Side-chain swaps in a nanobody against a bacterial WYL domain-containing protein

Target, the WYL domain-containing protein: MDRDIRRAIANKRLIELLYESKRRVAEPHDYGIQKGAAKLLVYQVGGESSSRIPGWKHLDVAKIERLVVLDQAFRGSRGAAHRHHKSWDVLFARVE

Starting nanobody, numbered sequentially along the chain: EVQLVESGGGLVQAGGSLRLSCVASGINLYNTFLAWYRQPPGNERDWVATIFLSFILYADSVKGRFTVSRDNAKNTLYLQMNSLEPEDTATYYCWDYRGDIWGQGTLVTVSS

In silico complex, binder last:
């Protein structure tokens, strides 16, 4: 899982993931550690969510049950909009 | 310029069927990440289905009842809706992910 997240960010590919038993399709943006837990900042573009999509979601990596890197590319960083999660203890990857 | 125009909405009785169309211009449907969304009256917009290449994904609430398809010759995306229920009442939109373009929507009303 760690390798696939890093590769999807580096290659600007969409991911499909199973999160809390619900399927989501998203752009992976930031991946790292916040307060001792691995987190993934995504822009969700499809699938189930308890909140409005398309939009930003801050996911617990521990709750990701399955992840697949898709062939669909995305344009890269969305700029200042993703700064909602601006405090990372460790940043493993960030999309450019 | 990408444009999306939905049509085919209307009033239908519960248990009925309806097919929505989304006519696209300025894109190649097969190579484009497209989705259907719906907005029930007074509620937030809900994801319905996604299609690109051979990948198709449905919301759990519509799985087995709704089918997405494409007609590349007509550059048209379809949503076949079967076994309609009152909770399917919404304005239905198609969405071009890459261009961030929404159609104007088509209203579906399902009466009991």

Every binding outcome here is computed from predicted structures, with nothing measured.

1. Problem: If R98->A were the only difference from the reference (the best binder so far, here the starting one), would predicted binding remain the same? Solution: No, it would increase. In the binder's CDR3, R98 has no lasting contact, whereas A98 forms a backbone hydrogen bond to target R75. Binder K63 also no longer sits near the similarly charged target R23. Either change may help. This design becomes the reference.

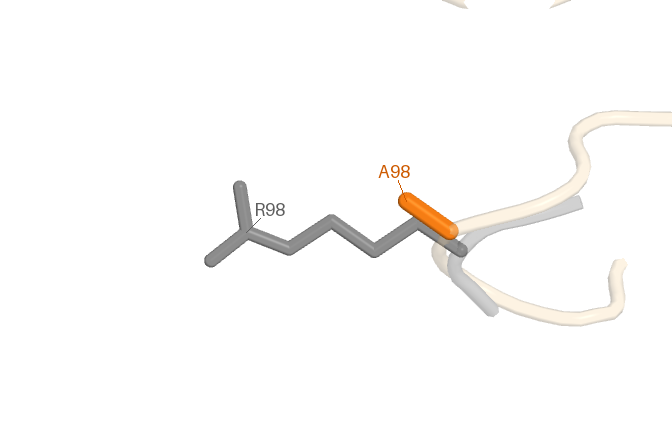
R98->A, with the old side chain gray and the new one orange; target residues, blue in these close-ups, are too distant to appear here. Here and below, any dashes link polar atoms that lie close in one sampled model; the description keeps to bonds found in a majority of the models.

2. Problem: Describe the change in predicted affinity resulting from F52->V/F55->Y/Y97->D. Solution: Predicted affinity falls sharply. In the reference's CDR2, F52 rests on target D71 and Q72, and F55 on target E16 and V25. Binder Y97, in CDR3, lies against target L14, E27 and V45 and hydrogen-bonds to E27. The new design cannot be placed reliably. An aspartate facing E27 could be repelled, but no single swap can be blamed. The reference stays.

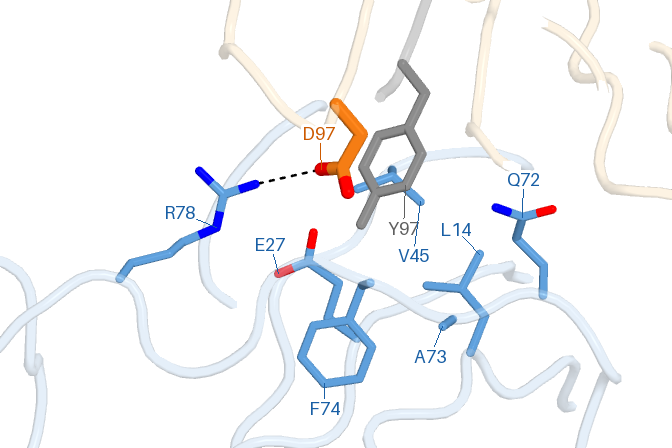
Y97->D, shown with target L14, E27, V45 and their neighbors.

3. Problem: Is F33->L predicted to impair binding to the target? Solution: Yes, modelled binding is impaired. The F33 ring in the binder's CDR1 covers a largely hydrophobic patch of target L14, V25, V45 and Q72. With leucine, the binding position becomes uncertain. Leucine is also hydrophobic, so the ring's breadth and flatness probably matter. F33 is retained.

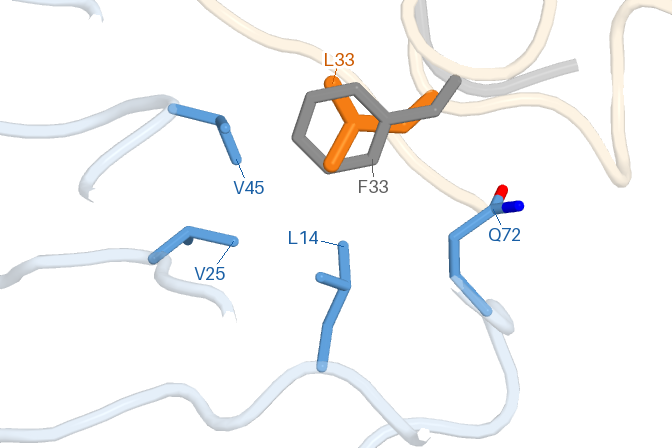
F33->L beside target L14, V25, V45 and Q72.

4. Problem: If A59->N were the only difference from the reference, would computed binding remain the same? Solution: No, it would decrease. Binder A59, in CDR2, only grazes target E48, and the asparagine design yields no dependable model of the complex. There may be little room for a larger side chain, though so faint a contact explains little. The swap is dropped.

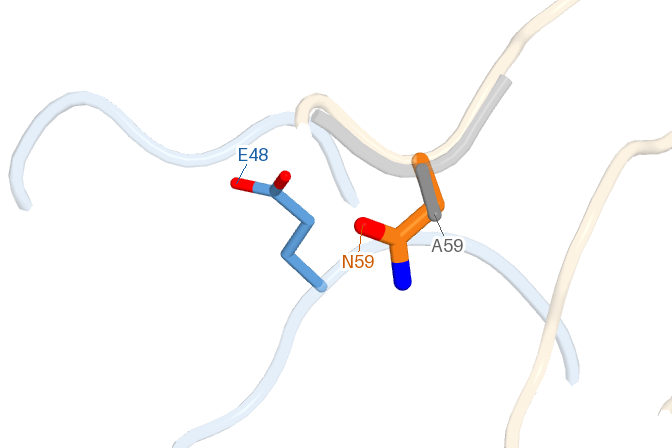
A59->N next to target E48.

5. Problem: How does predicted affinity change with L29->V/Y30->S? Solution: It rises. Neither of these CDR1 positions holds a contact with the target, before or after. Elsewhere, binder framework residue D60 gains a salt bridge to target K22. The smaller side chains may act indirectly through the loop's shape, but their separate effects are unknown. Both enter the reference.

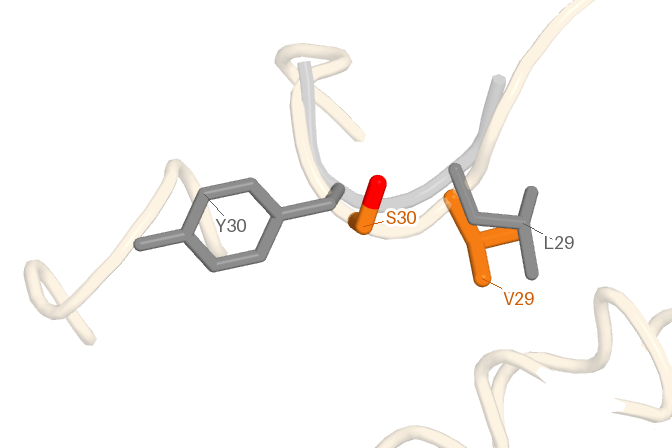
L29->V/Y30->S, with no target residue near enough to draw.

6. Problem: Does F33->W impair modelled binding? Solution: Yes, severely. Phenylalanine's fit against target L14, V25, V45 and Q72 gives way to a complex that cannot be predicted with confidence. Since both leucine and the larger tryptophan do worse, the patch seems to select for size and shape as well as hydrophobicity. The reference keeps F33.

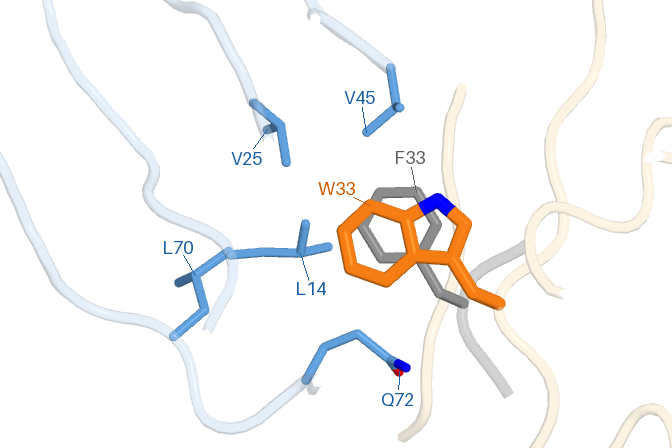
F33->W among target L14, V25, V45, L70 and Q72.

7. Problem: With Y97->M as the only change to the reference, would predicted binding stay the same? Solution: No, it would decrease greatly. Binder Y97 presses against target L14, E27, V45 and Q72 and hydrogen-bonds to E27. Methionine leaves the binder without a trustworthy placement. It is hydrophobic but has neither a rigid ring nor a hydroxyl, and either loss could matter. Y97 stays.

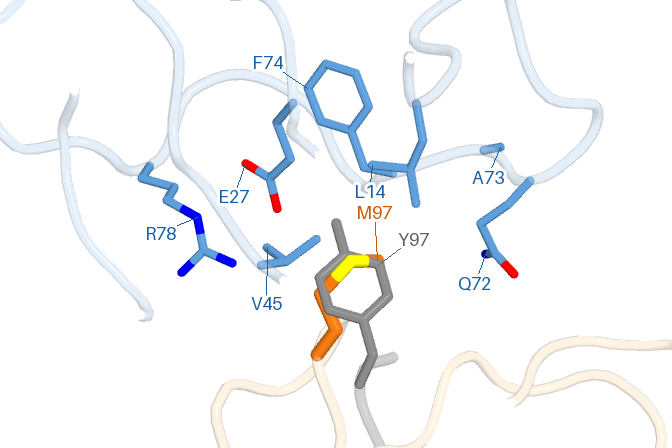
Y97->M with target L14, E27, V45, Q72 and nearby residues.

8. Problem: Describe the effect of F52->W/F55->E/A59->Y on predicted affinity. Solution: It falls steeply. Within the binder's CDR2, W52 lies on target V25 and L70, where F52 met D71 and Q72. E55 loses the contacts that F55 made with target E16 and V25, while Y59 leans more fully on target E48 than alanine did. Binder Y97 also loses target Q72. Glutamate seems ill suited to an acidic and a hydrophobic neighbor, but the three effects are entangled. None is kept.

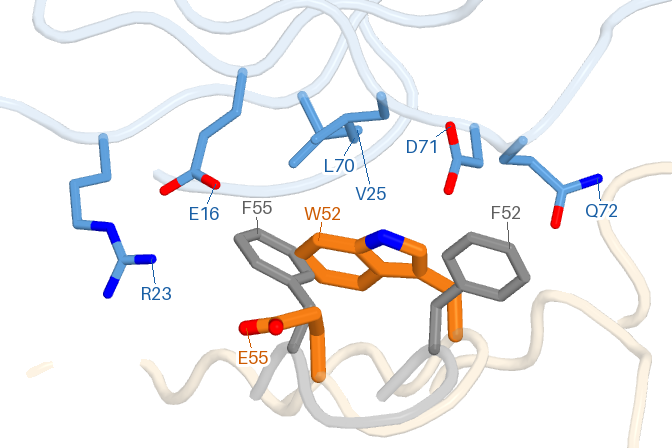
F52->W/F55->E with target E16, R23, V25, L70, D71 and Q72.

9. Problem: Is A59->Y alone expected to impair binding? Solution: Yes, predicted binding is weaker. Tyrosine turns alanine's glancing touch on target E48 into real packing, yet the added contact brings no benefit. As with asparagine, extra bulk may disturb the fit nearby. The drop is smaller than in design 8, suggesting that the other swaps there added to the loss. A59 remains.

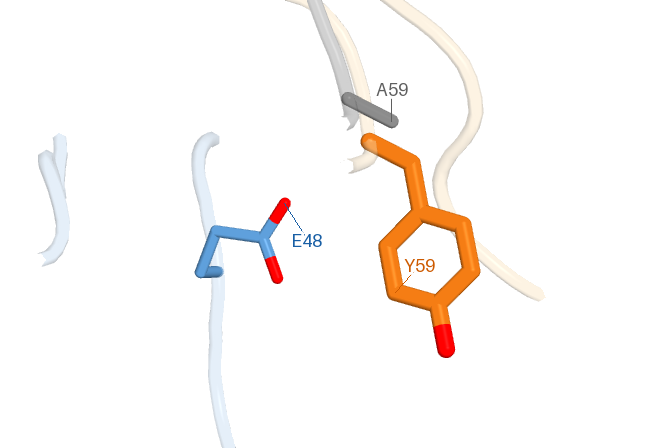
A59->Y beside target E48.

10. Problem: If F52->L were the only difference from the reference, would modelled binding remain the same? Solution: No, it would increase greatly. Binder F52 sits against target D71 and Q72, whereas L52 merely brushes target L70. Binder Y97 also gives up its contact with target Q72. Lost contacts do not explain a gain, but the ring may have crowded this polar stretch of the target. This design is the new reference.

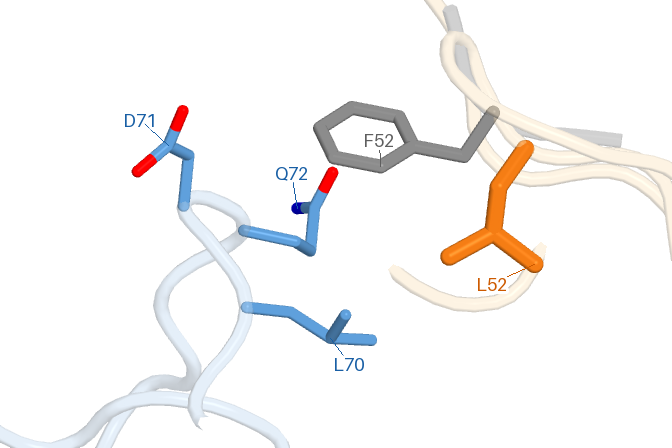
F52->L near target L70, D71 and Q72.

11. Problem: What happens to predicted affinity with A59->H/Y97->N? Solution: It falls sharply. The reference has binder A59 just reaching target E48, and binder Y97 set against target L14, E27 and V45 with its hydrogen bond to E27. No reliable complex emerges after the swaps. Histidine adds bulk, and asparagine is short and polar for a partly hydrophobic site, so either could be responsible. Both are discarded.

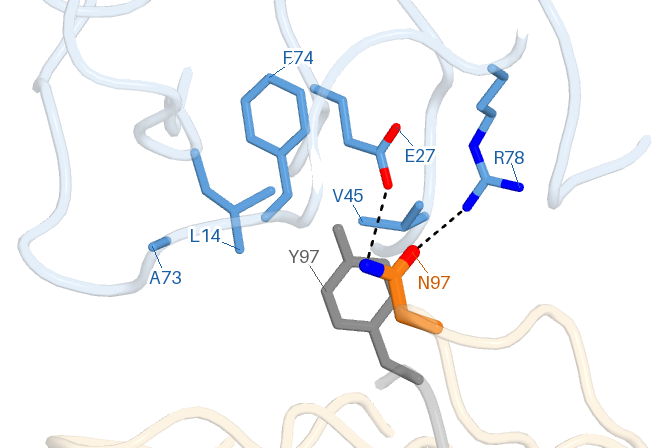
Y97->N with target L14, E27, V45 and surrounding residues.

12. Problem: Does F33->L/Y58->K impair computed binding? Solution: Yes, severely. Binder F33 sits firmly on target L14, V25 and V45, while L33 only skims these and Q72. In CDR2, binder position 58 grazes target E48 as either tyrosine or lysine, with no salt bridge appearing. Binder L52 gains contact with target Q72. The looser fit at 33 agrees with design 3, although lysine may contribute to the loss. The reference is unchanged.

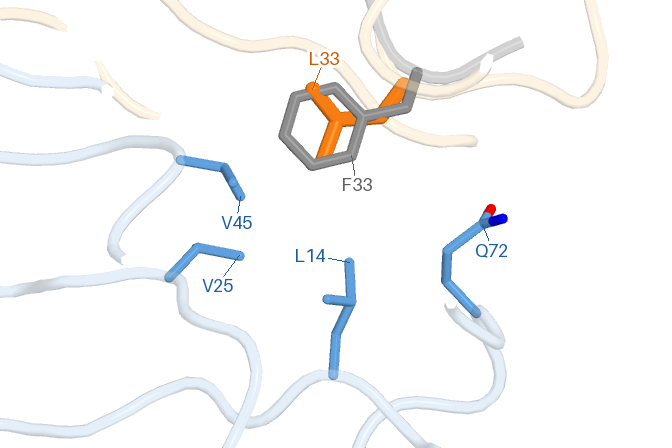
F33->L with target L14, V25, V45 and Q72.

13. Problem: If the reference differed only by L57->V, would predicted binding remain the same? Solution: No, it would decrease greatly. Both side chains at this CDR2 position rest on target R23, but binder F55 loses its contact with target L70. Valine is shorter and branches next to the backbone, so it may shift the loop. The contacts only partly account for so large a drop. L57 is retained.

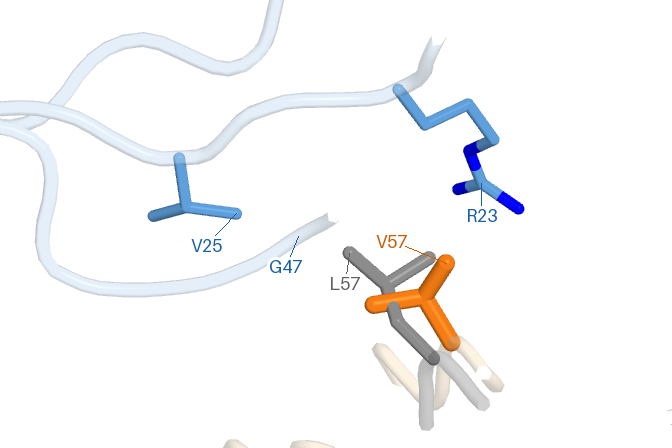
L57->V near target R23, V25 and G47.

14. Problem: Describe the change in predicted affinity resulting from Y97->R. Solution: Predicted affinity falls steeply. Binder Y97 covers target L14 and V45 while both touching and hydrogen-bonding to E27. Arginine could in principle pair with that glutamate, yet the design finds no convincing position on the target. Together with the methionine result, this suggests that the site needs tyrosine's combination of ring and hydroxyl. The swap is dropped.

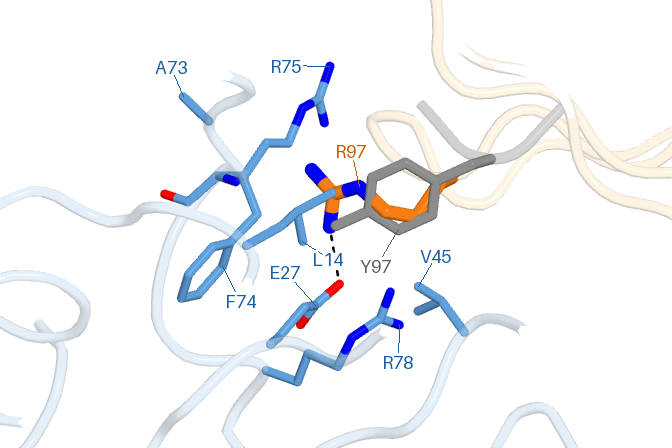
Y97->R with target L14, E27, V45, R75, R78 and their neighbors.

15. Problem: Is F55->L/Y58->N predicted to impair binding? Solution: No; modelled binding is left about intact. Binder F55 lies against target E16, V25 and L70, while L55 touches these and R23 only lightly. Binder position 58 still just reaches target E48. Elsewhere, binder L52 picks up target Q72 and binder D60 settles against target E48, perhaps offsetting the looser contact. Neither ring appears essential, but with no clear gain the reference stays.

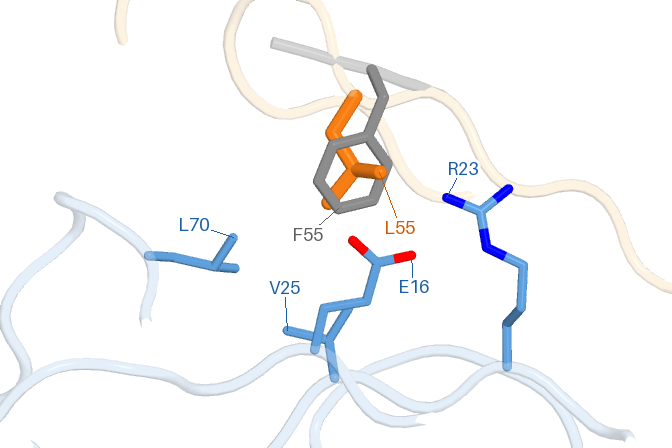
F55->L among target E16, R23, V25 and L70.

16. Problem: If T32->S/L52->G/F55->L were the only differences from the reference, would predicted binding remain the same? Solution: No, it would increase. Binder position 32, in CDR1, has no lasting contact either way, and G52 gives up leucine's faint touch on target L70. L55 keeps the packing of F55 on target V25 and L70 but leaves E16, and binder L53 now rests on target Q72. Glycine may let CDR2 settle with its leucines against the target, though no swap can be credited alone. All three are carried forward.

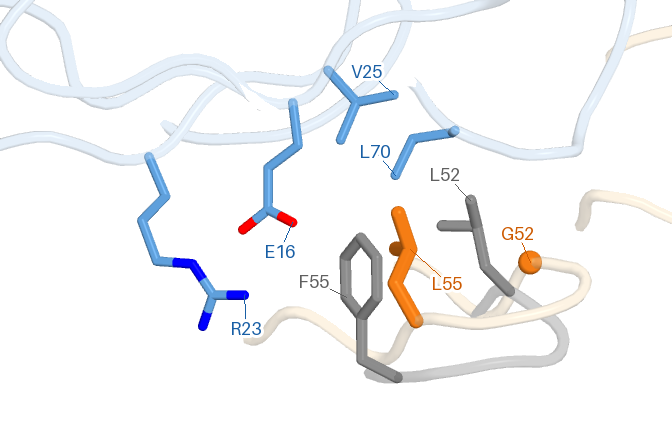
F55->L/L52->G with target E16, R23, V25 and L70.

17. Problem: How does predicted affinity respond to I56->E? Solution: It holds roughly steady. Isoleucine and glutamate at this CDR2 position both make only marginal contact with target R23. The opposite charges form no salt bridge, probably because the side chain points mostly toward solvent. The reference keeps I56.

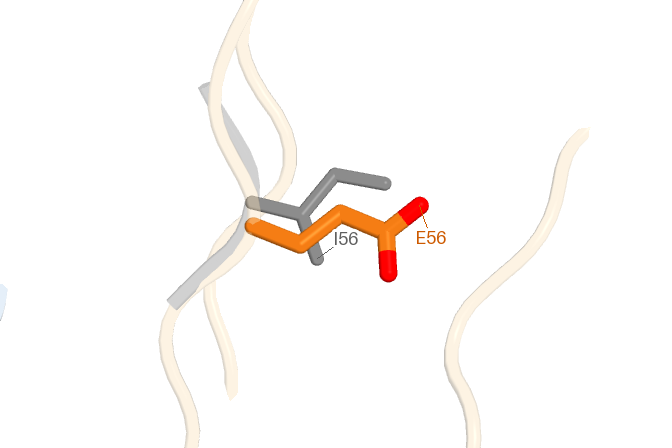
I56->E, with no target residue close enough to be shown.

Design 16 is the best overall, with a confidently modelled interface and far stronger predicted binding than the start. It carries L29->V/Y30->S/T32->S/F52->G/F55->L/R98->A.

Its sequence is: EVQLVESGGGLVQAGGSLRLSCVASGINVSNSFLAWYRQPPGNERDWVATIGLSLILYADSVKGRFTVSRDNAKNTLYLQMNSLEPEDTATYYCWDYAGDIWGQGTLVTVSS

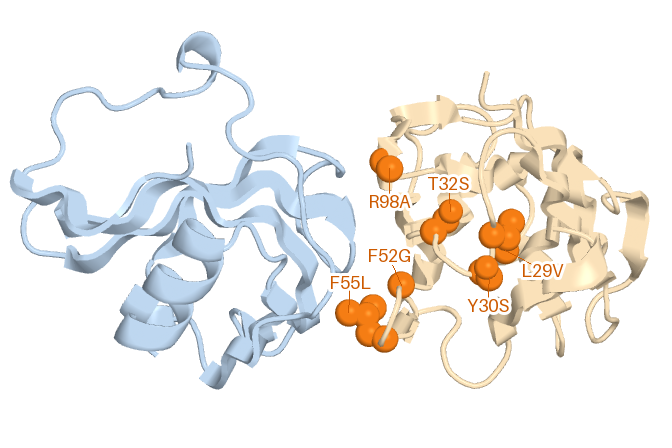
The final complex, with the target pale blue, the binder pale orange and the side chains that differ from the start as orange spheres.

The predictions favor a binder that covers the target's L14, V25 and V45 patch with aromatic rings of the right shape. That means phenylalanine at binder position 33 and tyrosine at 97, which also hydrogen-bonds to target E27. Every design that replaces either does worse.

In CDR2, they favor leucines at 53, 55 and 57, meeting target Q72, V25 and L70, and R23 respectively. Position 52 does better as leucine than as phenylalanine, and is glycine in the best design. Alanine is preferred at 59, and at 98 over arginine. Binder Y37, W47, W95 and W102 spread over target V45 to E48, I53 and P54, and D60 makes a backbone hydrogen bond to E48, although none of these five is varied.

The predictions argue against shortening L57 to valine, enlarging A59, or trading Y97 for a charge to pair with target E27. New charges at the binder's edge, at 56 or 58, show no benefit.